Reshaping an antibody against a plasmid stabilization protein

The target is a plasmid stabilization protein from the Parcubacteria group: MRIFFDNKFIKDFKKLPRETHEDTDRLLALVKEDPFHSLLHTKKLGGPLAGLYSFRVKEYRVLFRIEKPDTVFLIEIGNRKDIYKK

The starting binder is an antibody Fv: VH: QVQLVQSGAEVKKPGASVKVSCKASGYTFDDHNINWVRQAPGQGLEWMGWIHPLFRYTNYAQKVQGRVTMTADTSTSTAYMDLRSLRSDDTAVYYCARLPSYNSDPDEIEKAVWGQGTTVTVSS VL: DIVMTQTPLSLSVTPGQPASISCKSSQSLKFSDGRTALYWYLQKPGQPPQLLIYEVSNRASGVPDRFSGSGSGTDFTLKISRVEAEDVGIYYCMQTRGKHYTFGQGTKVEIK

Modelled complex:
Amino acid sequence: MRIFFDNKFIKDFKKLPRETHEDTDRLLALVKEDPFHSLLHTKKLGGPLAGLYSFRVKEYRVLFRIEKPDTVFLIEIGNRKDIYKK
Amino acid sequence: QVQLVQSGAEVKKPGASVKVSCKASGYTFDDHNINWVRQAPGQGLEWMGWIHPLFRYTNYAQKVQGRVTMTADTSTSTAYMDLRSLRSDDTAVYYCARLPSYNSDPDEIEKAVWGQGTTVTVSS
Amino acid sequence: DIVMTQTPLSLSVTPGQPASISCKSSQSLKFSDGRTALYWYLQKPGQPPQLLIYEVSNRASGVPDRFSGSGSGTDFTLKISRVEAEDVGIYYCMQTRGKHYTFGQGTKVEIK
Repeated sequence: MRIFFDNKFIKDFKKLPRETHEDTDRLLALVKEDPFHSLLHTKKLGGPLAGLYSFRVKEYRVLFRIEKPDTVFLIEIGNRKDIYKK
Repeated sequence: QVQLVQSGAEVKKPGASVKVSCKASGYTFDDHNINWVRQAPGQGLEWMGWIHPLFRYTNYAQKVQGRVTMTADTSTSTAYMDLRSLRSDDTAVYYCARLPSYNSDPDEIEKAVWGQGTTVTVSS
Repeated sequence: DIVMTQTPLSLSVTPGQPASISCKSSQSLKFSDGRTALYWYLQKPGQPPQLLIYEVSNRASGVPDRFSGSGSGTDFTLKISRVEAEDVGIYYCMQTRGKHYTFGQGTKVEIK
């Protein structure tokens, strides 16, 4: 899978603790292989977020979409308490 | 002014390696892919891959997979392309570039620039 | 990988006459939102490539309006309404729809 990083994702990521940056690096290797890799705990989203997915990075969540057959768009990252509020 | 400035010409023997540098200025280096494209004498353009400097995420062309390593140093705004096990058919001009992508908005298209190129000659 | 095929590979044009370059892709270049990742470059003698057209039909800044791009899906055209001496060089189409970017073979444009 190719990964595209949205400007909002980059802006949000830069605000996160350094420890989270290291975890994200490891998880990006899994996303490259398979965005539905079991270690990501990927969820399909519904309602206002239909068509999107999320995966876990500690208390944070990454929102993403898939452009078939080969592309993942990372849209944003935020705390699980806030990321689903749309 | 967005600018990419590359290291100077290289002459190498078969089996050696070459590392070309690409120093960026005039934009936030961390946020945008650096692509590498080569052109053999009298031939067309061949995309080799890109790196995202912030995430150090790489995407390599099939033909050079396993022989190329792309890196980035965000503290110096410099990208590197390292090509190993050189052959005579690796003789080319090597460019670094910011290419337009799906996520580029119109004002980022203006920042789609190429470096001046680095001639790499591989001969016995 | 998506194969990009240009025709013709060489074109000799009388100054002031039109020129047309075809580019065909082995797969659709459209994303799900309808945007099409097809680009045209000009490489003038001794220079790096420069962007002419982005996303099929949009001229990059400073590109004269005698250059126009059109097409859809897999079939694309670059037109020069009146070729000038400064338009000499090699024209490439490029796609970024696939995870590996590819160029066409190039079309050399010369003045008769």

Numbering is sequential along each chain. Binder residues carry VH or VL, and all others belong to the target. Every structure and outcome here reflects a computer prediction, with nothing measured in a laboratory.

At the start, CDR-H2 meets a hydrophobic target patch formed by strand residue Phe5 and helical residues Phe9, Ile10, Phe13 and Leu28. CDR-H3 reaches Arg65 and Phe73 on the strands, while the VL loops face charged Arg2, Glu67 and Asp70. Each round modifies the current lead, initially the starting design.

What do VH p.Phe55Val, p.Tyr57Met, p.Ser101Ala and p.Tyr102Leu do together?

Result: Predicted affinity decreases. In CDR-H2, the smaller VH Val55 keeps Phe5 and Phe13 but loses Phe9, Ile10 and Leu28. VH Met57 reaches Leu28 but gives up a hydrogen bond to Met1, as VH Leu102 does with Arg65. Gains elsewhere, including a salt bridge from VL Asp33 to Arg65, apparently fail to compensate.

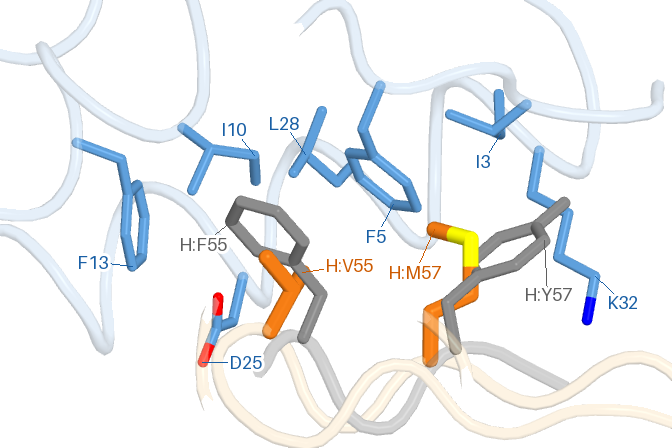
VH p.Tyr57Met and p.Phe55Val, old side chains gray and new ones orange, with target Phe5, Phe13 and Leu28 in blue. Here and below, any dashes link polar atoms that lie close in one sampled model; some don't hold up in repeat predictions, and the text doesn't count them.

How about VH p.Tyr57Phe with VL p.Ala60Phe, p.Arg97Pro and p.Lys99Thr?

Result: This is a far poorer predicted binder, with no reliable placement on the target. In CDR-L3, VL Arg97 ordinarily forms salt bridges with Glu67 and Asp70, which proline cannot do. VH Phe57 also lacks the tyrosine hydroxyl for bonding to Met1. Either loss may matter.

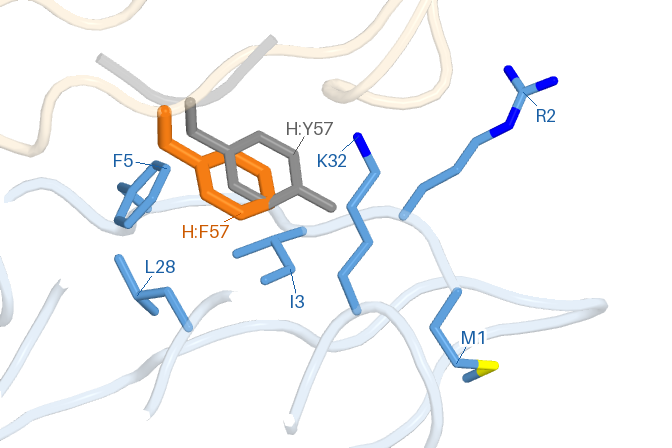
VH p.Tyr57Phe beside target Met1, Ile3 and Lys32.

What follows from VH p.Asn33Pro, p.Asn103Leu, p.Pro106Asp and p.Glu110Gln?

Result: Predicted affinity increases, and all four swaps enter the current lead. In CDR-H3, VH Asn103 touches only Phe73, whereas leucine also reaches Phe4 and Phe5, plausibly a better match for these aromatic rings. VH Tyr57 adds contact with Arg2 and a hydrogen bond to the Ile3 backbone. The other swapped residues make no lasting target contact, though they could contribute indirectly.

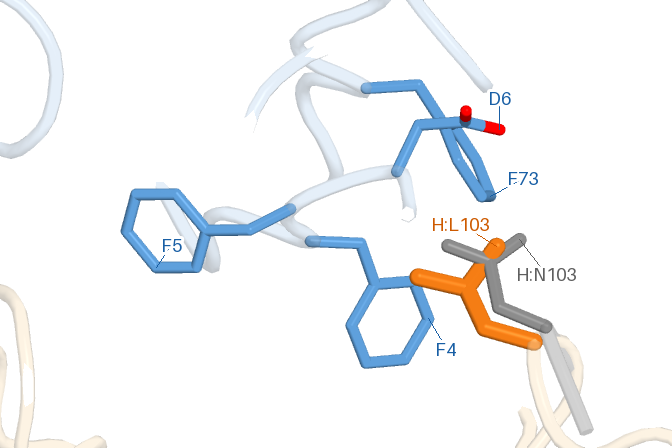
VH p.Asn103Leu with target Phe4, Phe5 and Phe73.

Where do VH p.Tyr57Arg and p.Leu103Ala take us?

Result: The pair is predicted to be strongly deleterious, and the binding geometry becomes uncertain. Alanine probably cannot span the rings that VH Leu103 covers, while arginine brings a positive charge where VH Tyr57 lies against Phe5 and Lys32.

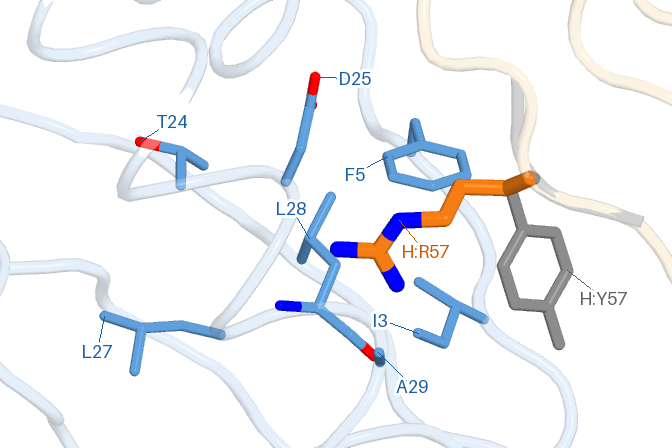
VH p.Tyr57Arg, overlaid on the earlier pose, near target Phe5, Asp25 and Leu28.

What would you expect of VH p.Tyr102Thr with VL p.Phe31Lys, p.Thr96Pro and p.Arg97Lys?

Result: Predicted affinity decreases sharply, leaving no dependable new contacts to inspect. In the current lead, VH Tyr102 and VL Phe31 both rest on Phe73, so removing their rings may be costly. Proline might also distort the VL Thr96 backbone bond to Arg2.

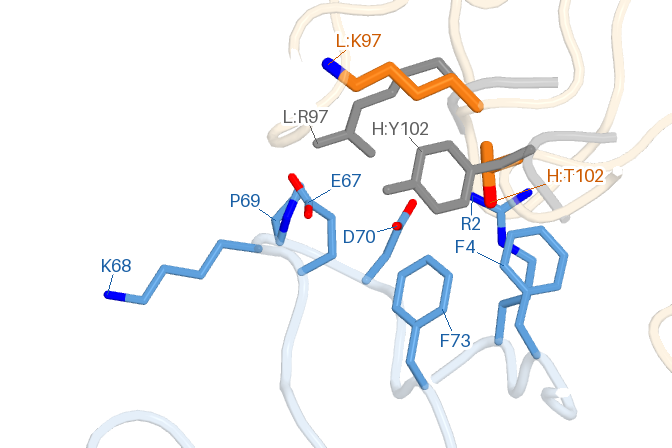
VL p.Arg97Lys and VH p.Tyr102Thr, overlaid on the earlier pose, with target Glu67, Asp70 and Phe73.

And VH p.Thr28Gly, p.Leu54Val and p.Leu103Val with VL p.Arg97Tyr?

Result: The variant is predicted to bind much more weakly, in no well-defined orientation. Tyrosine cannot supply the salt bridges of VL Arg97. The shorter valines may also loosen packing at VH 54, against Phe13 and Lys14, and at VH 103, against the strand aromatics.

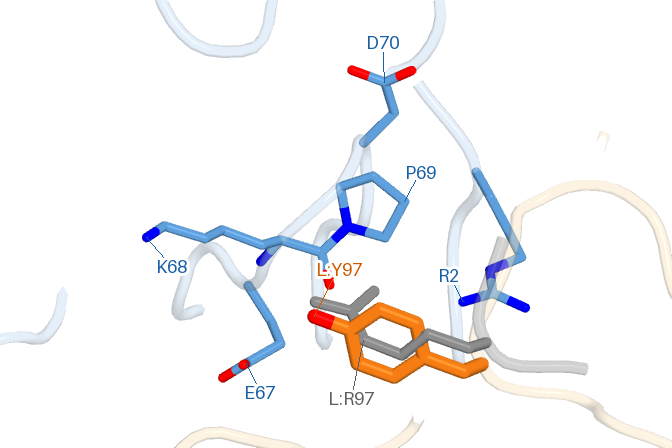
VL p.Arg97Tyr near target Arg2, Glu67 and Asp70.

How do VH p.Asp31Phe and p.Thr58Pro fare alongside VL p.Ser32Arg and p.Gly98Phe?

Result: They are predicted to be highly deleterious, and the complex is unresolved. The acid of VH Asp31, which pairs with Lys14 from CDR-H1, is gone. The other swaps may disturb backbone hydrogen bonds from VH Thr58 to Lys32, VL Ser32 to Glu67 and VL Gly98 to Arg2.

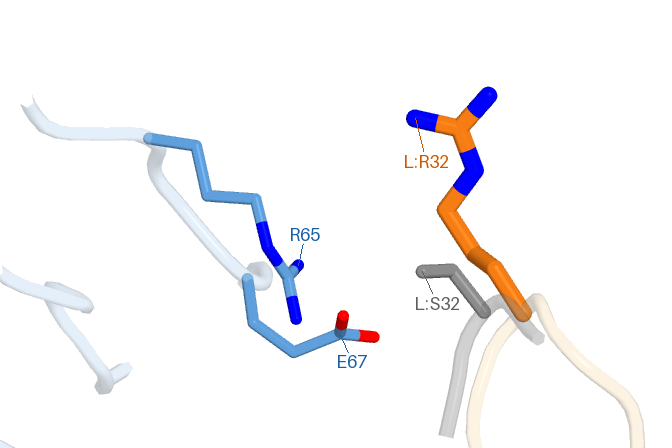
VL p.Ser32Arg, overlaid on the earlier pose, beside target Arg65 and Glu67.

What happens with VH p.Leu54Pro and VL p.Lys99Asn?

Result: Predicted affinity decreases greatly. VH Pro54 only grazes Phe13 and loses Lys14. VL Asn99 keeps the backbone bond to Asp70 but not lysine's packing against Arg2 and Asp70. VH Tyr57 also lets go of Met1 and Arg2. These losses seem to outweigh new contacts from VH Trp50 and VH His52.

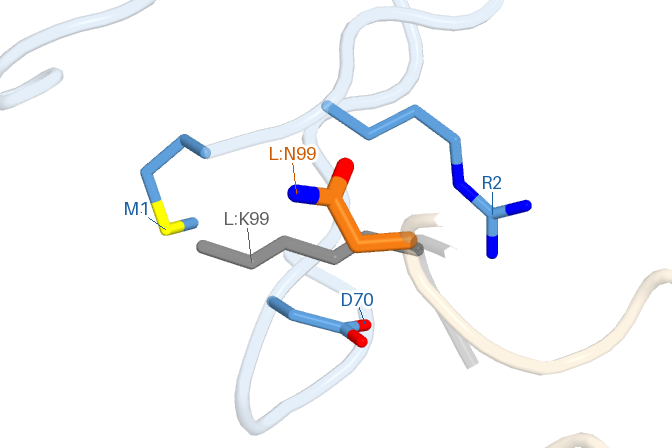
VL p.Lys99Asn with target Met1, Arg2 and Asp70.

What would you expect of VH p.Tyr57Val and p.Leu103Ile?

Result: This is a better predicted binder, and it becomes the current lead. VH Val57 gives up tyrosine's hydrogen bonds to Met1 and Ile3 and sits against Phe5 and Leu28. VH Ile103 keeps Phe4 and Phe73 while trading Phe5 for Asp6. VH Asp105 gains a hydrogen bond to Asn7, and VL Arg97 loses its bridge to Asp70. Compact, branched side chains may fit these surfaces better, but neither swap can be credited alone.

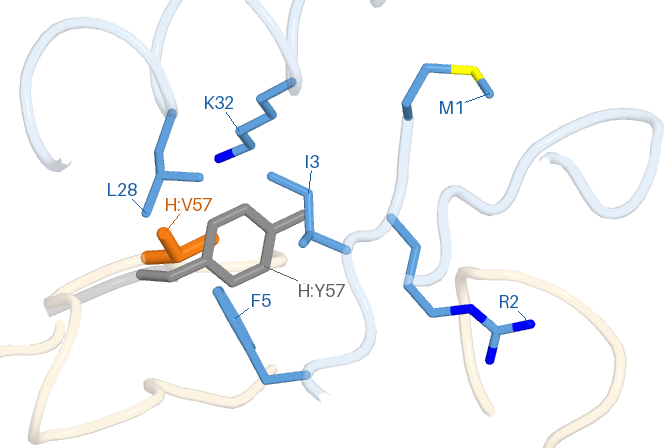
VH p.Tyr57Val among target Ile3, Phe5 and Leu28.

How about VH p.Tyr102Phe with VL p.Ser32Tyr, p.Arg97Glu and p.Lys99Thr?

Result: The design is predicted to bind far more weakly and cannot be placed with confidence. VL Glu97 would put an acid beside Glu67, suggesting repulsion. VH Phe102 lacks the hydroxyl that bonds Arg65, and VL Tyr32 may be too large to copy serine's bonding to Glu67.

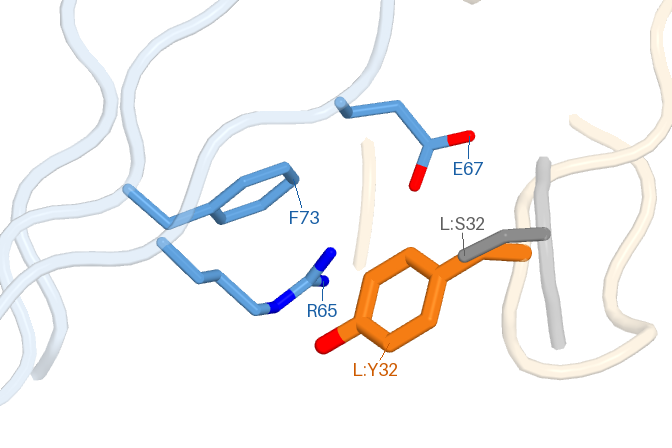
VL p.Ser32Tyr, overlaid on the earlier pose, near target Arg65, Glu67 and Phe73.

What do VH p.Phe55Trp and p.Ser101Phe bring?

Result: Predicted affinity decreases steeply, and no convincing arrangement emerges. VH Phe55 already reaches across the hydrophobic patch, and VH Ser101 lies just within reach of Phe4. Larger side chains could crowd either spot.

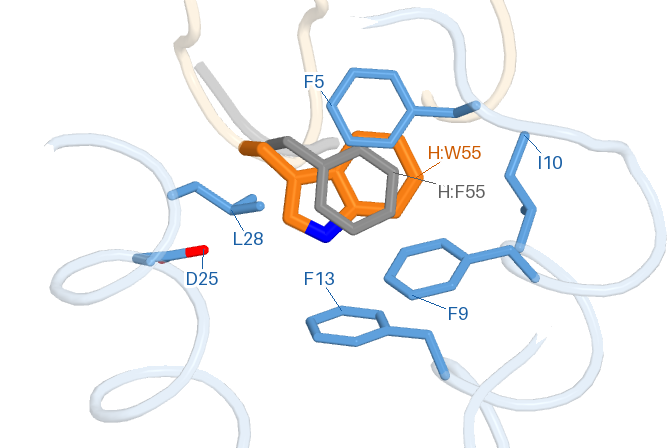
VH p.Phe55Trp, overlaid on the earlier pose, among target Phe5, Phe9 and Phe13.

Where do VH p.Val57Leu and p.Tyr102Leu take us with VL p.Arg97Tyr and p.Tyr101Leu?

Result: We get a much poorer predicted binder whose position is uncertain. The new side chains cannot reproduce the VH Tyr102 hydrogen bond to Arg65 or the VL Arg97 salt bridge to Glu67, which may explain part of the drop.

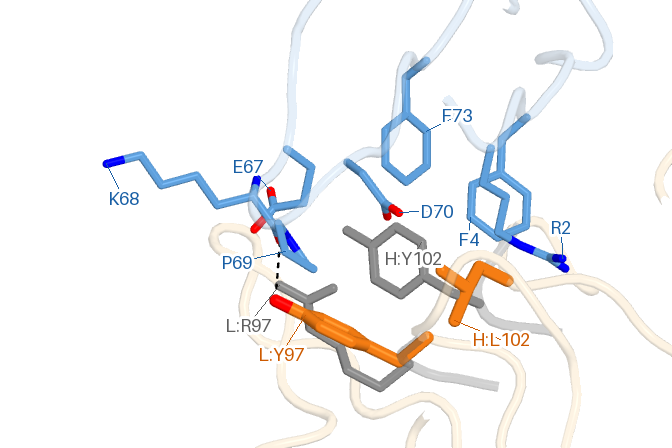
VL p.Arg97Tyr and VH p.Tyr102Leu with target Arg2, Glu67 and Phe73.

And VH p.Phe55Asp with VL p.Phe31Leu?

Result: The combination is predicted to be severely deleterious, with no trustworthy structure. Burying aspartate in the hydrophobic patch is probably expensive. In CDR-L1, leucine may also cover Glu67 and Phe73 less well than the VL Phe31 ring.

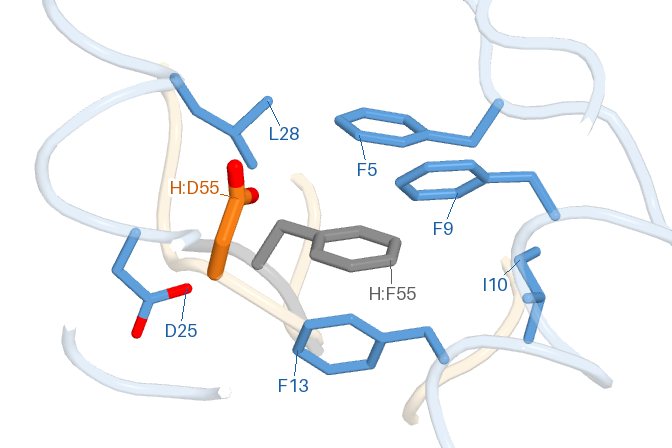
VH p.Phe55Asp, overlaid on the earlier pose, among target Phe5, Phe13 and Leu28.

What follows from VH p.Ser101Gly and p.Tyr102Trp?

Result: The variant is predicted to bind more weakly. VH Trp102 adds Phe4 and Glu67 to its Phe73 contact but forfeits the Arg65 hydrogen bond. VH Ile103 loses Phe4 and Asp6, and VH Asp105 loses Asn7, suggesting that the bigger ring or flexible glycine shifts CDR-H3.

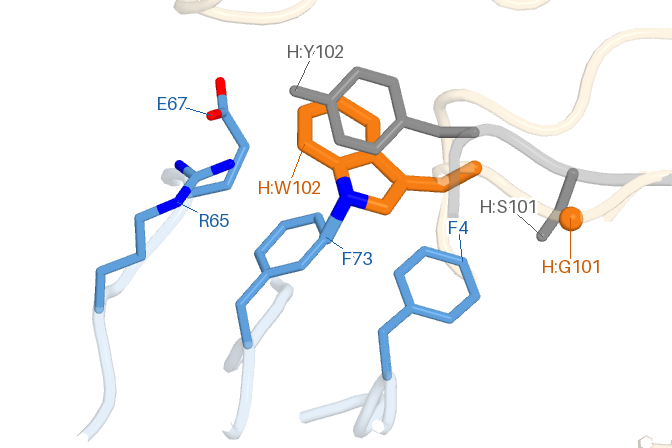
VH p.Tyr102Trp and p.Ser101Gly near target Phe4, Arg65 and Phe73.

How do VH p.His32Tyr, p.His52Tyr, p.Val57Tyr and p.Ile103Asn fare?

Result: Predicted affinity decreases by a wide margin. VH Tyr52 adds Ile10, VH Tyr57 recovers its bonds to Met1 and Ile3, and VL Arg97 again bridges Asp70. However, VH 57 leaves Leu28, and VH Asn103 retains only Phe73. Lost hydrophobic packing may dominate, though the contacts do not fully explain so large a drop.

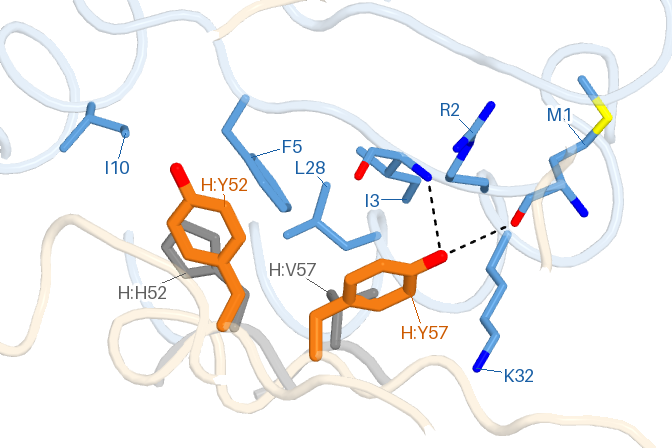
VH p.Val57Tyr and p.His52Tyr with target Met1, Phe5 and Ile10.

What happens with VH p.Thr28Ala and p.Tyr102Ile plus VL p.Ser32His and p.Tyr101Phe?

Result: The set is predicted to be deleterious. VH Ile102 lies against Phe4 and Phe73 but cannot bond Arg65, although VL His32 now does so while still holding Glu67. VH Ile103 loses Asp6 and VH Asp105 loses Asn7, so a disturbed CDR-H3 may again be responsible.

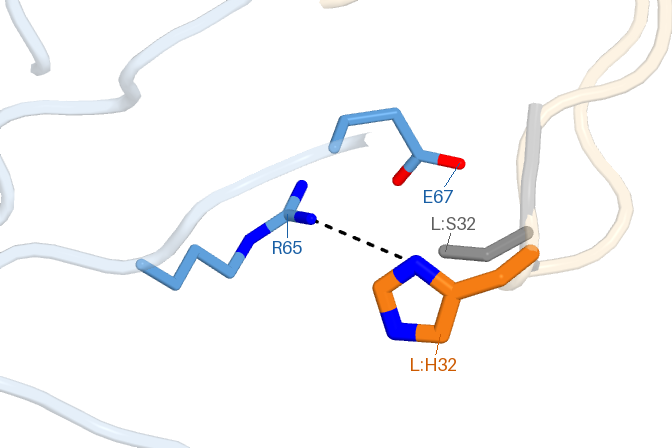
VL p.Ser32His beside target Arg65 and Glu67.

What do VH p.Val57Gly and p.Tyr102Asn do?

Result: They give a far poorer predicted binder. VH Gly57 has no side chain to meet Phe5 and Leu28, while VH Asn102 loses Arg65 and Phe73 and merely brushes Phe4. The Asn7 bond passes from VH Asp105 to VH Ser104. Reduced packing in both loops is the likely cost.

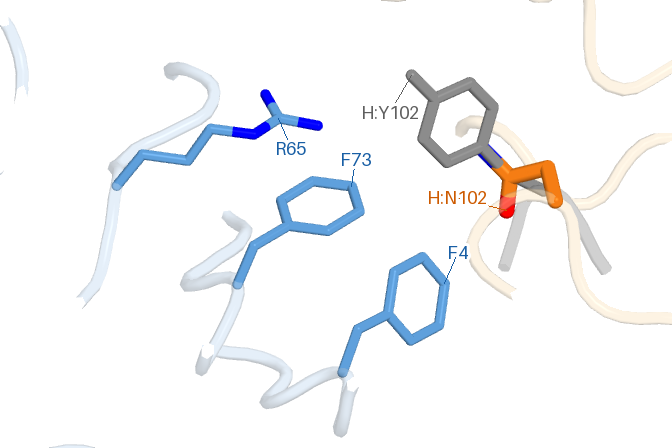
VH p.Tyr102Asn with target Phe4, Arg65 and Phe73.

The best design comes from round nine and is a far better predicted binder than the start. It carries VH p.Asn33Pro, p.Tyr57Val, p.Asn103Ile, p.Pro106Asp and p.Glu110Gln, with VL unchanged: VH: QVQLVQSGAEVKKPGASVKVSCKASGYTFDDHPINWVRQAPGQGLEWMGWIHPLFRVTNYAQKVQGRVTMTADTSTSTAYMDLRSLRSDDTAVYYCARLPSYISDDDEIQKAVWGQGTTVTVSS VL: DIVMTQTPLSLSVTPGQPASISCKSSQSLKFSDGRTALYWYLQKPGQPPQLLIYEVSNRASGVPDRFSGSGSGTDFTLKISRVEAEDVGIYYCMQTRGKHYTFGQGTKVEIK

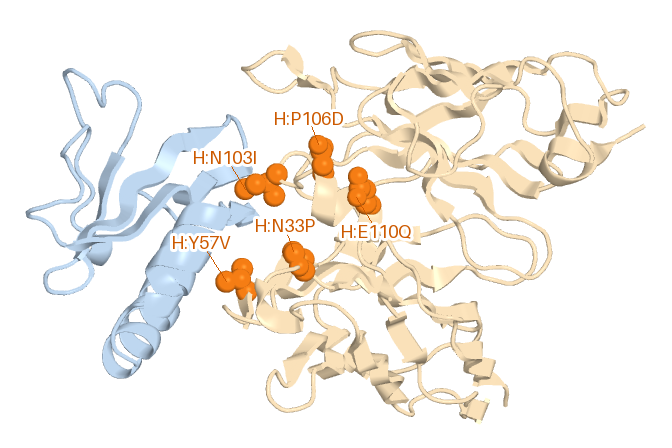
The whole final complex, target pale blue and binder pale orange, with side chains that differ from the start as orange spheres.

So what does this target want? No swap is tested alone, so each preference is an inference. The predictions favor well-sized hydrophobic side chains: VH Phe55 across the hydrophobic patch, VH Leu54 on Phe13, VH Val57 against Phe5 and Leu28, and isoleucine or leucine at VH 103 against Phe4 and Phe73. At VH 102 they favor tyrosine, which both covers Phe73 and bonds Arg65.

Around this core, they favor keeping VH Asp31 opposite Lys14, VH Asp105 near Asn7, and VL Phe31, VL Ser32 and VL Arg97 around Glu67, with the CDR-L3 backbone holding Arg2 and Asp70. They argue against resizing or charging VH 55, trimming VH 57 to glycine, removing the positive charge at VL 97, and putting proline at positions that touch the target.